Researcher: The target is a DUF177 domain-containing protein from unclassified Candidatus Omnitrophota, possibly just one domain: MKLDIARLADGKEVIFRESWDPIDYDLNVPGREHKSSLDVEAIVQRDSGIIKVKVLLRSLLCLTCSRCFKDFEQGLDKVLNFIYSVDLSEKKIELDDDIRGELILDYPQKILCKEDCKGMCPYCGADLNIEKCKCSYSV

The starting binder is an antibody Fv: VH: EVQLQQSGAELVKPGASVKLSCKASGYTFTDYNMHWVKQRPGRGLEWIGRIIPKDGNTKYNEKFKSKATLTVDKPSSTAYMQLSSLTSEDSAVYYCARMLYYRHYSMSYWGQGTTLTVSS VL: QAVVTQESALTTSPGETVTLTCRSSTGAVTTRNYANWVQEKPDHLFTGLIGGTSNRVPGVPARFSGSLIGNKAALTITGAQTEDEAIYFCALRHNKLWVFGGGTKLTVL

How does it sit?

Modeller: All structures and binding changes here are computed, not measured in a lab. Numbering runs sequentially along each chain. Binder residues are marked HC (heavy chain) or LC (light chain); unmarked residues are the target's.

The Fv covers an acidic stretch around a helix bearing Ile23 and Asp24. HC Asn33 hydrogen-bonds to Asp21, while HC Arg50, HC Lys54 and LC Arg32 form salt bridges with Asp24, Asp39 and Asp26, respectively. HC Tyr101 and HC Tyr102 in CDR-H3 extend across Pro22, Lys35, Ser36 and Cys62. This design is our first template, the best so far, against which each substitution is judged.

Researcher: In the first round, HC Tyr105 rests against Ile23 and Asn28 and hydrogen-bonds to Asn28 and Glu33. Does HC Tyr105→Trp weaken predicted binding?

Modeller: Yes, it does. No reliable pose emerges, but the bulkier ring may fit poorly, and it lacks tyrosine's hydroxyl.

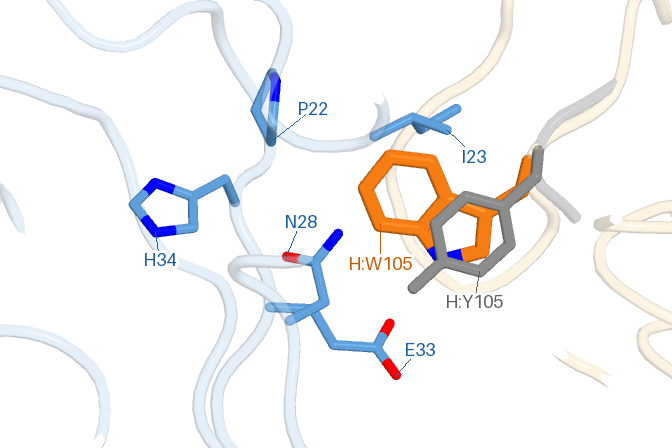
HC Tyr105→Trp near Ile23, Asn28 and Glu33, with the old side chain gray, the new one orange and target residues blue. Each close-up shows one of several predicted models, with close polar atoms joined by dashes; the text follows the consensus of the predictions, so the two can differ.

Researcher: Would one anticipate HC Tyr105→Ser, at that same site, to bind less well than the template?

Modeller: Yes, weaker binding is anticipated, with an uncertain pose. Serine keeps a hydroxyl but is probably too short to reach those partners.

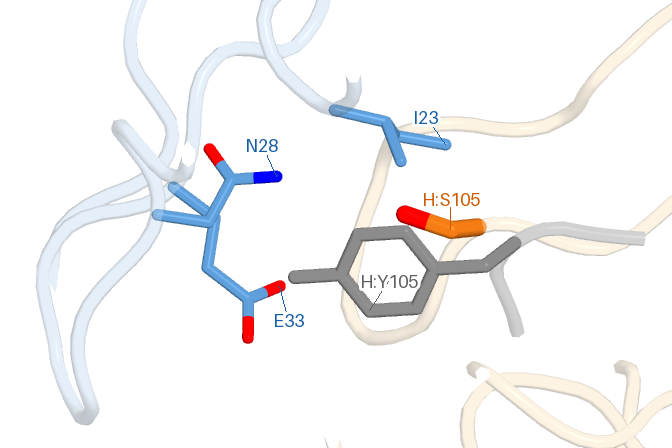
HC Tyr105→Ser with Ile23, Asn28 and Glu33.

Researcher: HC Arg50 pairs with Asp24. What's HC Arg50→Glu likely to do to binding?

Modeller: Likely diminish it. The complex is poorly defined, though giving up a salt bridge and facing an acid with another acid is a plausible cause.

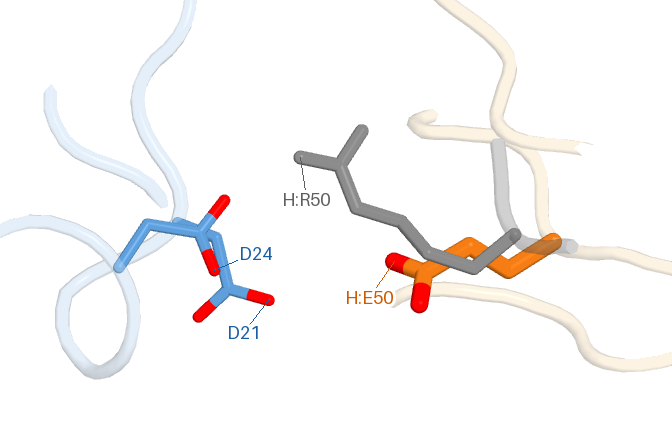
HC Arg50→Glu with Asp21 and Asp24.

Researcher: Back to the tyrosine touching Ile23, Asn28 and Glu33. Can HC Tyr105→Arg out-bind the template in the predictions?

Modeller: No, it roughly ties, so the template stays. Arginine keeps the Ile23 packing and forms a salt bridge with Asp21, while HC Tyr101 picks up Lys35. Its long stem and charged tip seem to compensate for the lost hydrogen bonds.

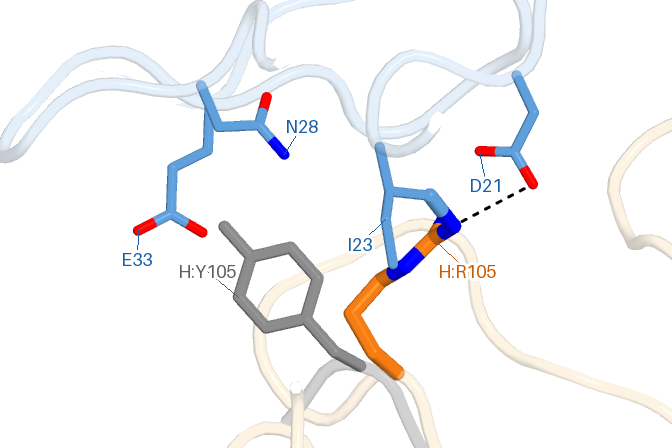
HC Tyr105→Arg with Asp21, Ile23, Asn28 and Glu33.

Researcher: Is predicted binding gained or reduced with HC Tyr105→Ile, replacing that same tyrosine?

Modeller: Reduced, and the model cannot place the binder with confidence. Hydrophobicity alone seems insufficient here: isoleucine is short, branched and has no polar tip.

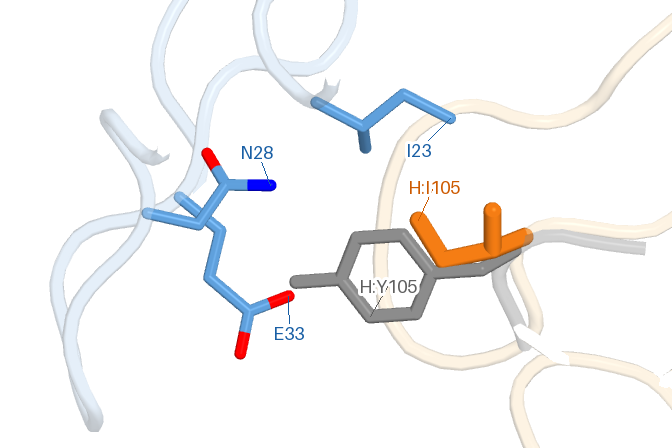
HC Tyr105→Ile with Ile23, Asn28 and Glu33.

Researcher: LC Arg32 forms the salt bridge with Asp26. Say we engineered LC Arg32→Ser into the binder. Gain, loss, or no real change?

Modeller: No real change is predicted, and arginine stays. Serine makes no lasting contact, but LC Tyr34 now hydrogen-bonds to Asp26, perhaps covering the loss. HC Tyr101 also trades Asp21 for Lys35 and the Ser37 backbone.

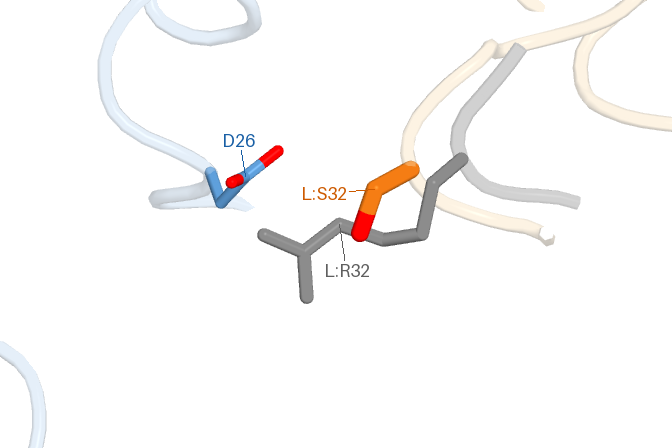
LC Arg32→Ser with Asp26.

Researcher: LC Lys96 lies against Asp24. Does LC Lys96→Asp weaken modelled binding?

Modeller: Yes, it does. There is no trustworthy pose to inspect, but a carboxylate beside Asp24 would probably be repelled.

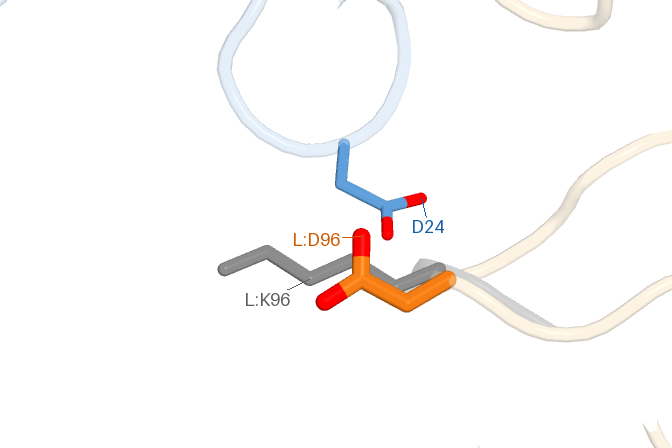
LC Lys96→Asp with Asp24.

Researcher: Would one anticipate weaker binding from HC Arg50→Ile, at the arginine paired with Asp24?

Modeller: Yes, much weaker binding is anticipated, with no settled pose. Since a neutral replacement suffers as well as an acidic one, losing arginine's reach and positive charge probably matters in itself.

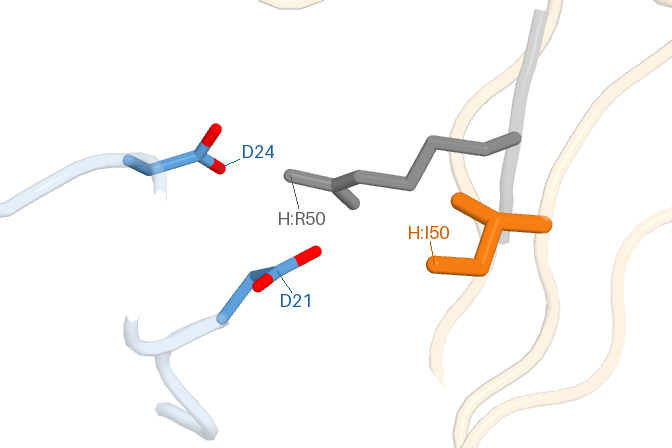
HC Arg50→Ile with Asp21 and Asp24.

Researcher: HC Asn57 only grazes Glu18 and Ser19. What's HC Asn57→Arg likely to do?

Modeller: Likely diminish binding, despite the nearby acid. The pose is unreliable, and such light original contacts don't explain the loss.

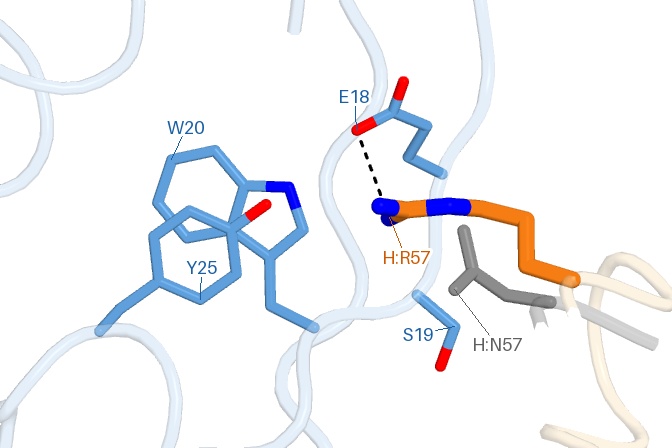
HC Asn57→Arg with Glu18, Ser19, Trp20 and Tyr25.

Researcher: HC Arg103 forms a salt bridge with Asp71, and its backbone hydrogen-bonds to Glu33. Can HC Arg103→Ala out-bind the template?

Modeller: No, it is predicted to fall short, and its placement is doubtful. Alanine could keep a backbone bond, so the missing salt bridge is the likelier cause.

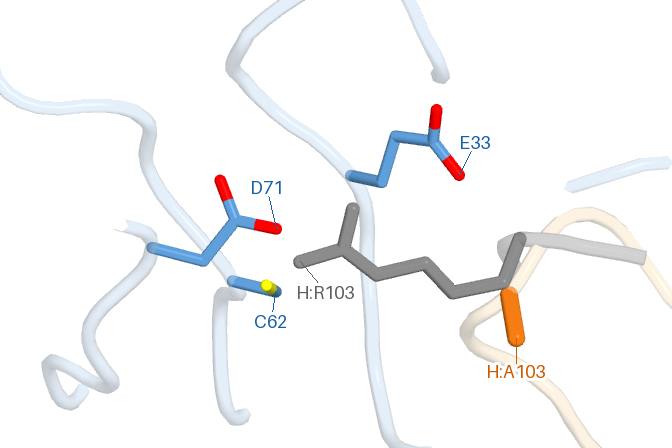
HC Arg103→Ala with Glu33, Cys62 and Asp71.

Researcher: LC Arg93 packs against Ile23, hydrogen-bonds to its backbone and pairs with Asp24. Is binding gained or reduced with LC Arg93→Leu?

Modeller: Gained, in the prediction, and this becomes the template. Leucine keeps only the Ile23 packing. HC Tyr101 leaves Asp21 and gains Ile23, Lys35 and a hydrogen bond to the Ser37 backbone. A nonpolar neighbor may suit Ile23 better, and the polar contacts may be dispensable with HC Arg50 available for Asp24.

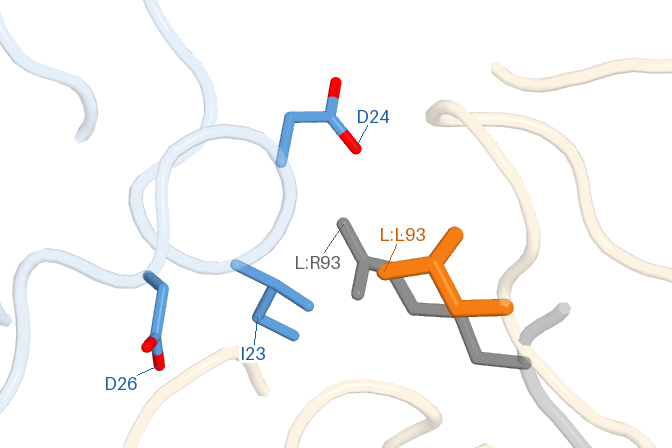
LC Arg93→Leu with Ile23, Asp24 and Asp26.

Researcher: In this template, HC Ile52 touches Asp21. Say we engineered in HC Ile52→Met. Gain, loss, or no real change?

Modeller: A predicted loss. Methionine spreads over Ser19, Trp20 and Asp21, and HC Lys59 and LC Lys96 gain contacts with Asp24. However, HC Tyr101 loses Ile23, and both it and HC Tyr105 lose contacts with Asn28. The longer side chain may shift the binder at CDR-H3's expense.

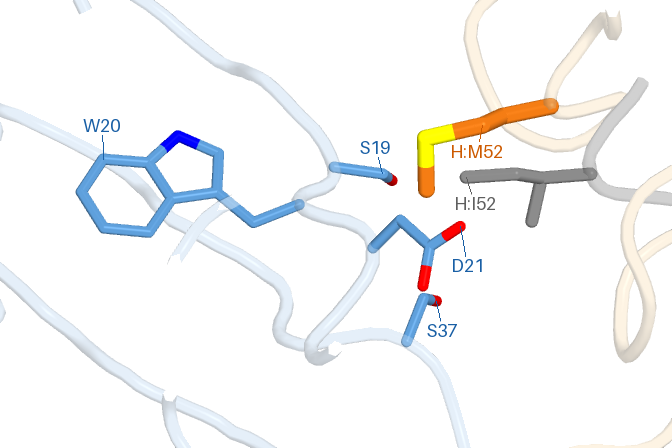
HC Ile52→Met with Ser19, Trp20, Asp21 and Ser37.

Researcher: HC Tyr105 still contacts Ile23, Asn28 and Glu33. With LC Leu93 in place, does HC Tyr105→Ser weaken predicted binding?

Modeller: Yes, greatly, and the pose is again unresolved. Serine's short reach appears to be a handicap in both backgrounds.

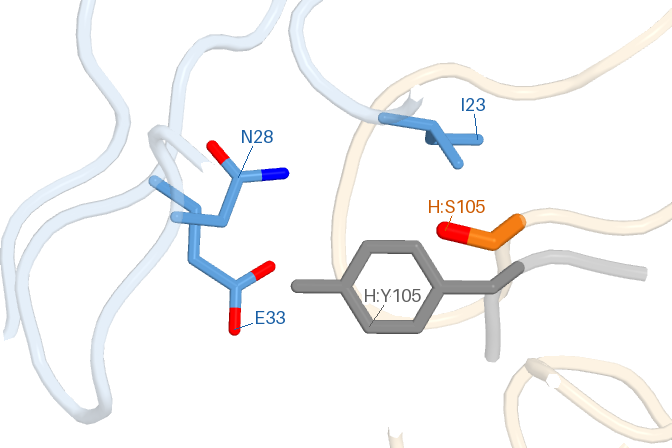
HC Tyr105→Ser with Ile23, Asn28 and Glu33.

Researcher: HC Met99 sits against Ile23. Would one anticipate HC Met99→Ile to bind less well than the template?

Modeller: Yes, far weaker binding is anticipated, without a dependable pose. Both residues are hydrophobic, so shape may be responsible: isoleucine branches near the backbone and lacks methionine's flexible reach.

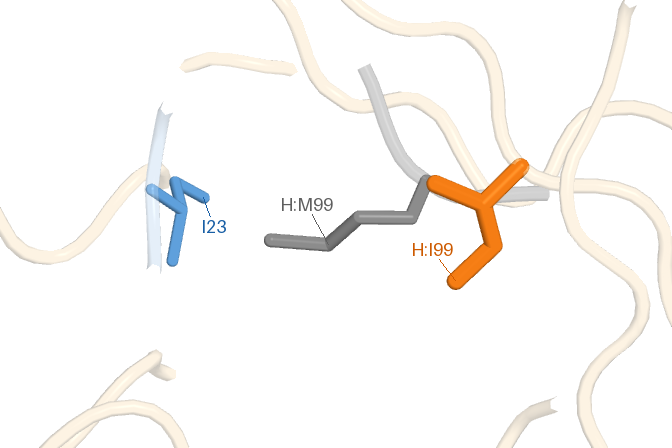
HC Met99→Ile with Ile23.

Researcher: What's HC Tyr105→Asn likely to do at the site facing Ile23, Asn28 and Glu33?

Modeller: Likely diminish binding sharply. No convincing arrangement appears. Asparagine can donate hydrogen bonds, but probably cannot both cover Ile23 and reach a polar partner, as tyrosine and arginine do.

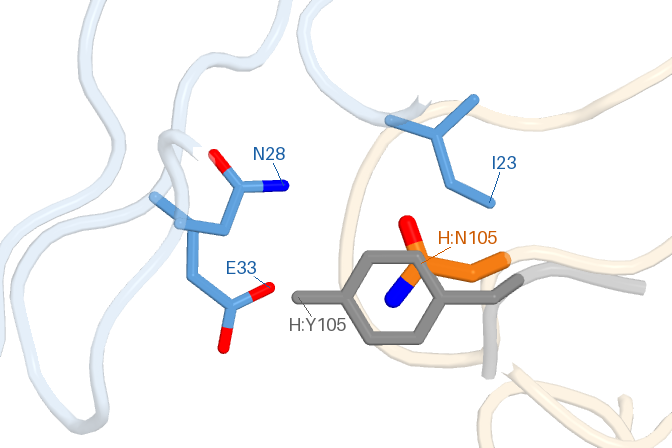
HC Tyr105→Asn with Ile23, Asn28 and Glu33.

Researcher: HC Tyr101 packs against Pro22, Ile23, Lys35 and Ser36. It hydrogen-bonds to the Ser37 backbone and, through its own backbone, to Asn28. Can HC Tyr101→Met out-bind the template?

Modeller: No, it falls short in the prediction. Methionine touches only Ser36 and Ser37, while HC Tyr102 and HC Tyr105 both lose Glu33. A like-charge encounter between LC Arg32 and the target's Arg100 disappears, apparently without making up the difference. The broad ring probably helps seat the whole loop.

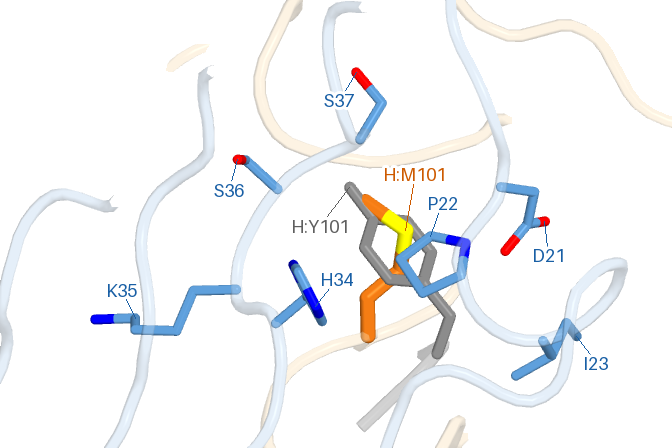
HC Tyr101→Met with Pro22, Ile23, Lys35, Ser36 and Ser37.

Researcher: HC Leu100 just brushes Ile23. Is predicted binding gained or reduced with HC Leu100→Gly?

Modeller: Gained, by a wide margin, making this the new template. Glycine has no steady contact itself. HC Tyr105 now hydrogen-bonds to Asp21, and HC Asn57 to the Ser19 backbone. HC Tyr101 returns to Asp21, giving up Ile23 and its hydrogen bonds to Asn28 and Ser37. Less bulk or more backbone freedom may let CDR-H3 settle differently.

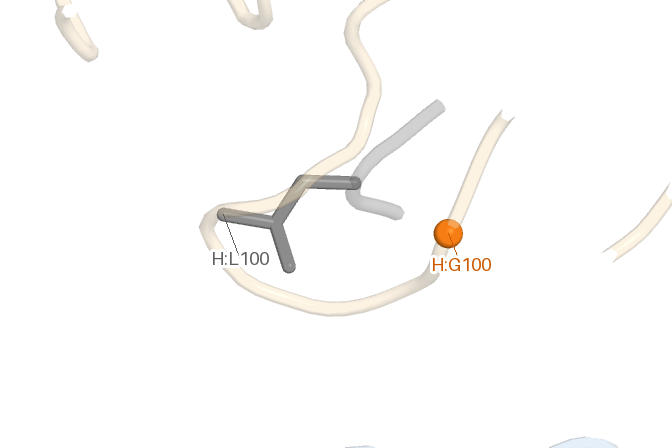
HC Leu100→Gly, with no target residue close enough to be drawn.

Researcher: Which design is best overall?

Modeller: The one carrying LC Arg93→Leu + HC Leu100→Gly. It is predicted to bind far better than the starting design, with a confidently modelled interface: VH: EVQLQQSGAELVKPGASVKLSCKASGYTFTDYNMHWVKQRPGRGLEWIGRIIPKDGNTKYNEKFKSKATLTVDKPSSTAYMQLSSLTSEDSAVYYCARMGYYRHYSMSYWGQGTTLTVSS VL: QAVVTQESALTTSPGETVTLTCRSSTGAVTTRNYANWVQEKPDHLFTGLIGGTSNRVPGVPARFSGSLIGNKAALTITGAQTEDEAIYFCALLHNKLWVFGGGTKLTVL

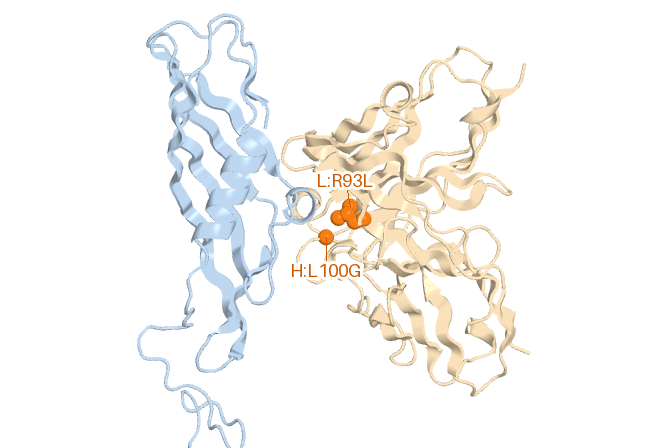
The final complex, with the target pale blue, the binder pale orange and side chains that differ from the start as orange spheres.

Researcher: What does this target want from a binder?

Modeller: The predictions favor nonpolar packing around Ile23, with polar partners for the surrounding acids. LC Leu93, LC Tyr34 and HC Tyr105 cover Ile23. HC Arg50 and LC Lys96 meet Asp24, HC Asn33 and HC Tyr105 bond to Asp21, and HC Lys54 pairs with Asp39.

HC position 105 seems to need a long side chain with a polar tip, either tyrosine or arginine. The predictions also favor tyrosine at HC 101, isoleucine at HC 52, methionine at HC 99 and glycine at HC 100. HC Arg103 fared better than alanine, although its salt bridge is absent from the final interface.

They disfavor acids facing Asp24, removing HC Arg50, and short side chains or tryptophan at HC 105. Positive charge is not always rewarded: arginine is dispensable at LC 32, bettered by leucine at LC 93 and unfavorable at HC 57.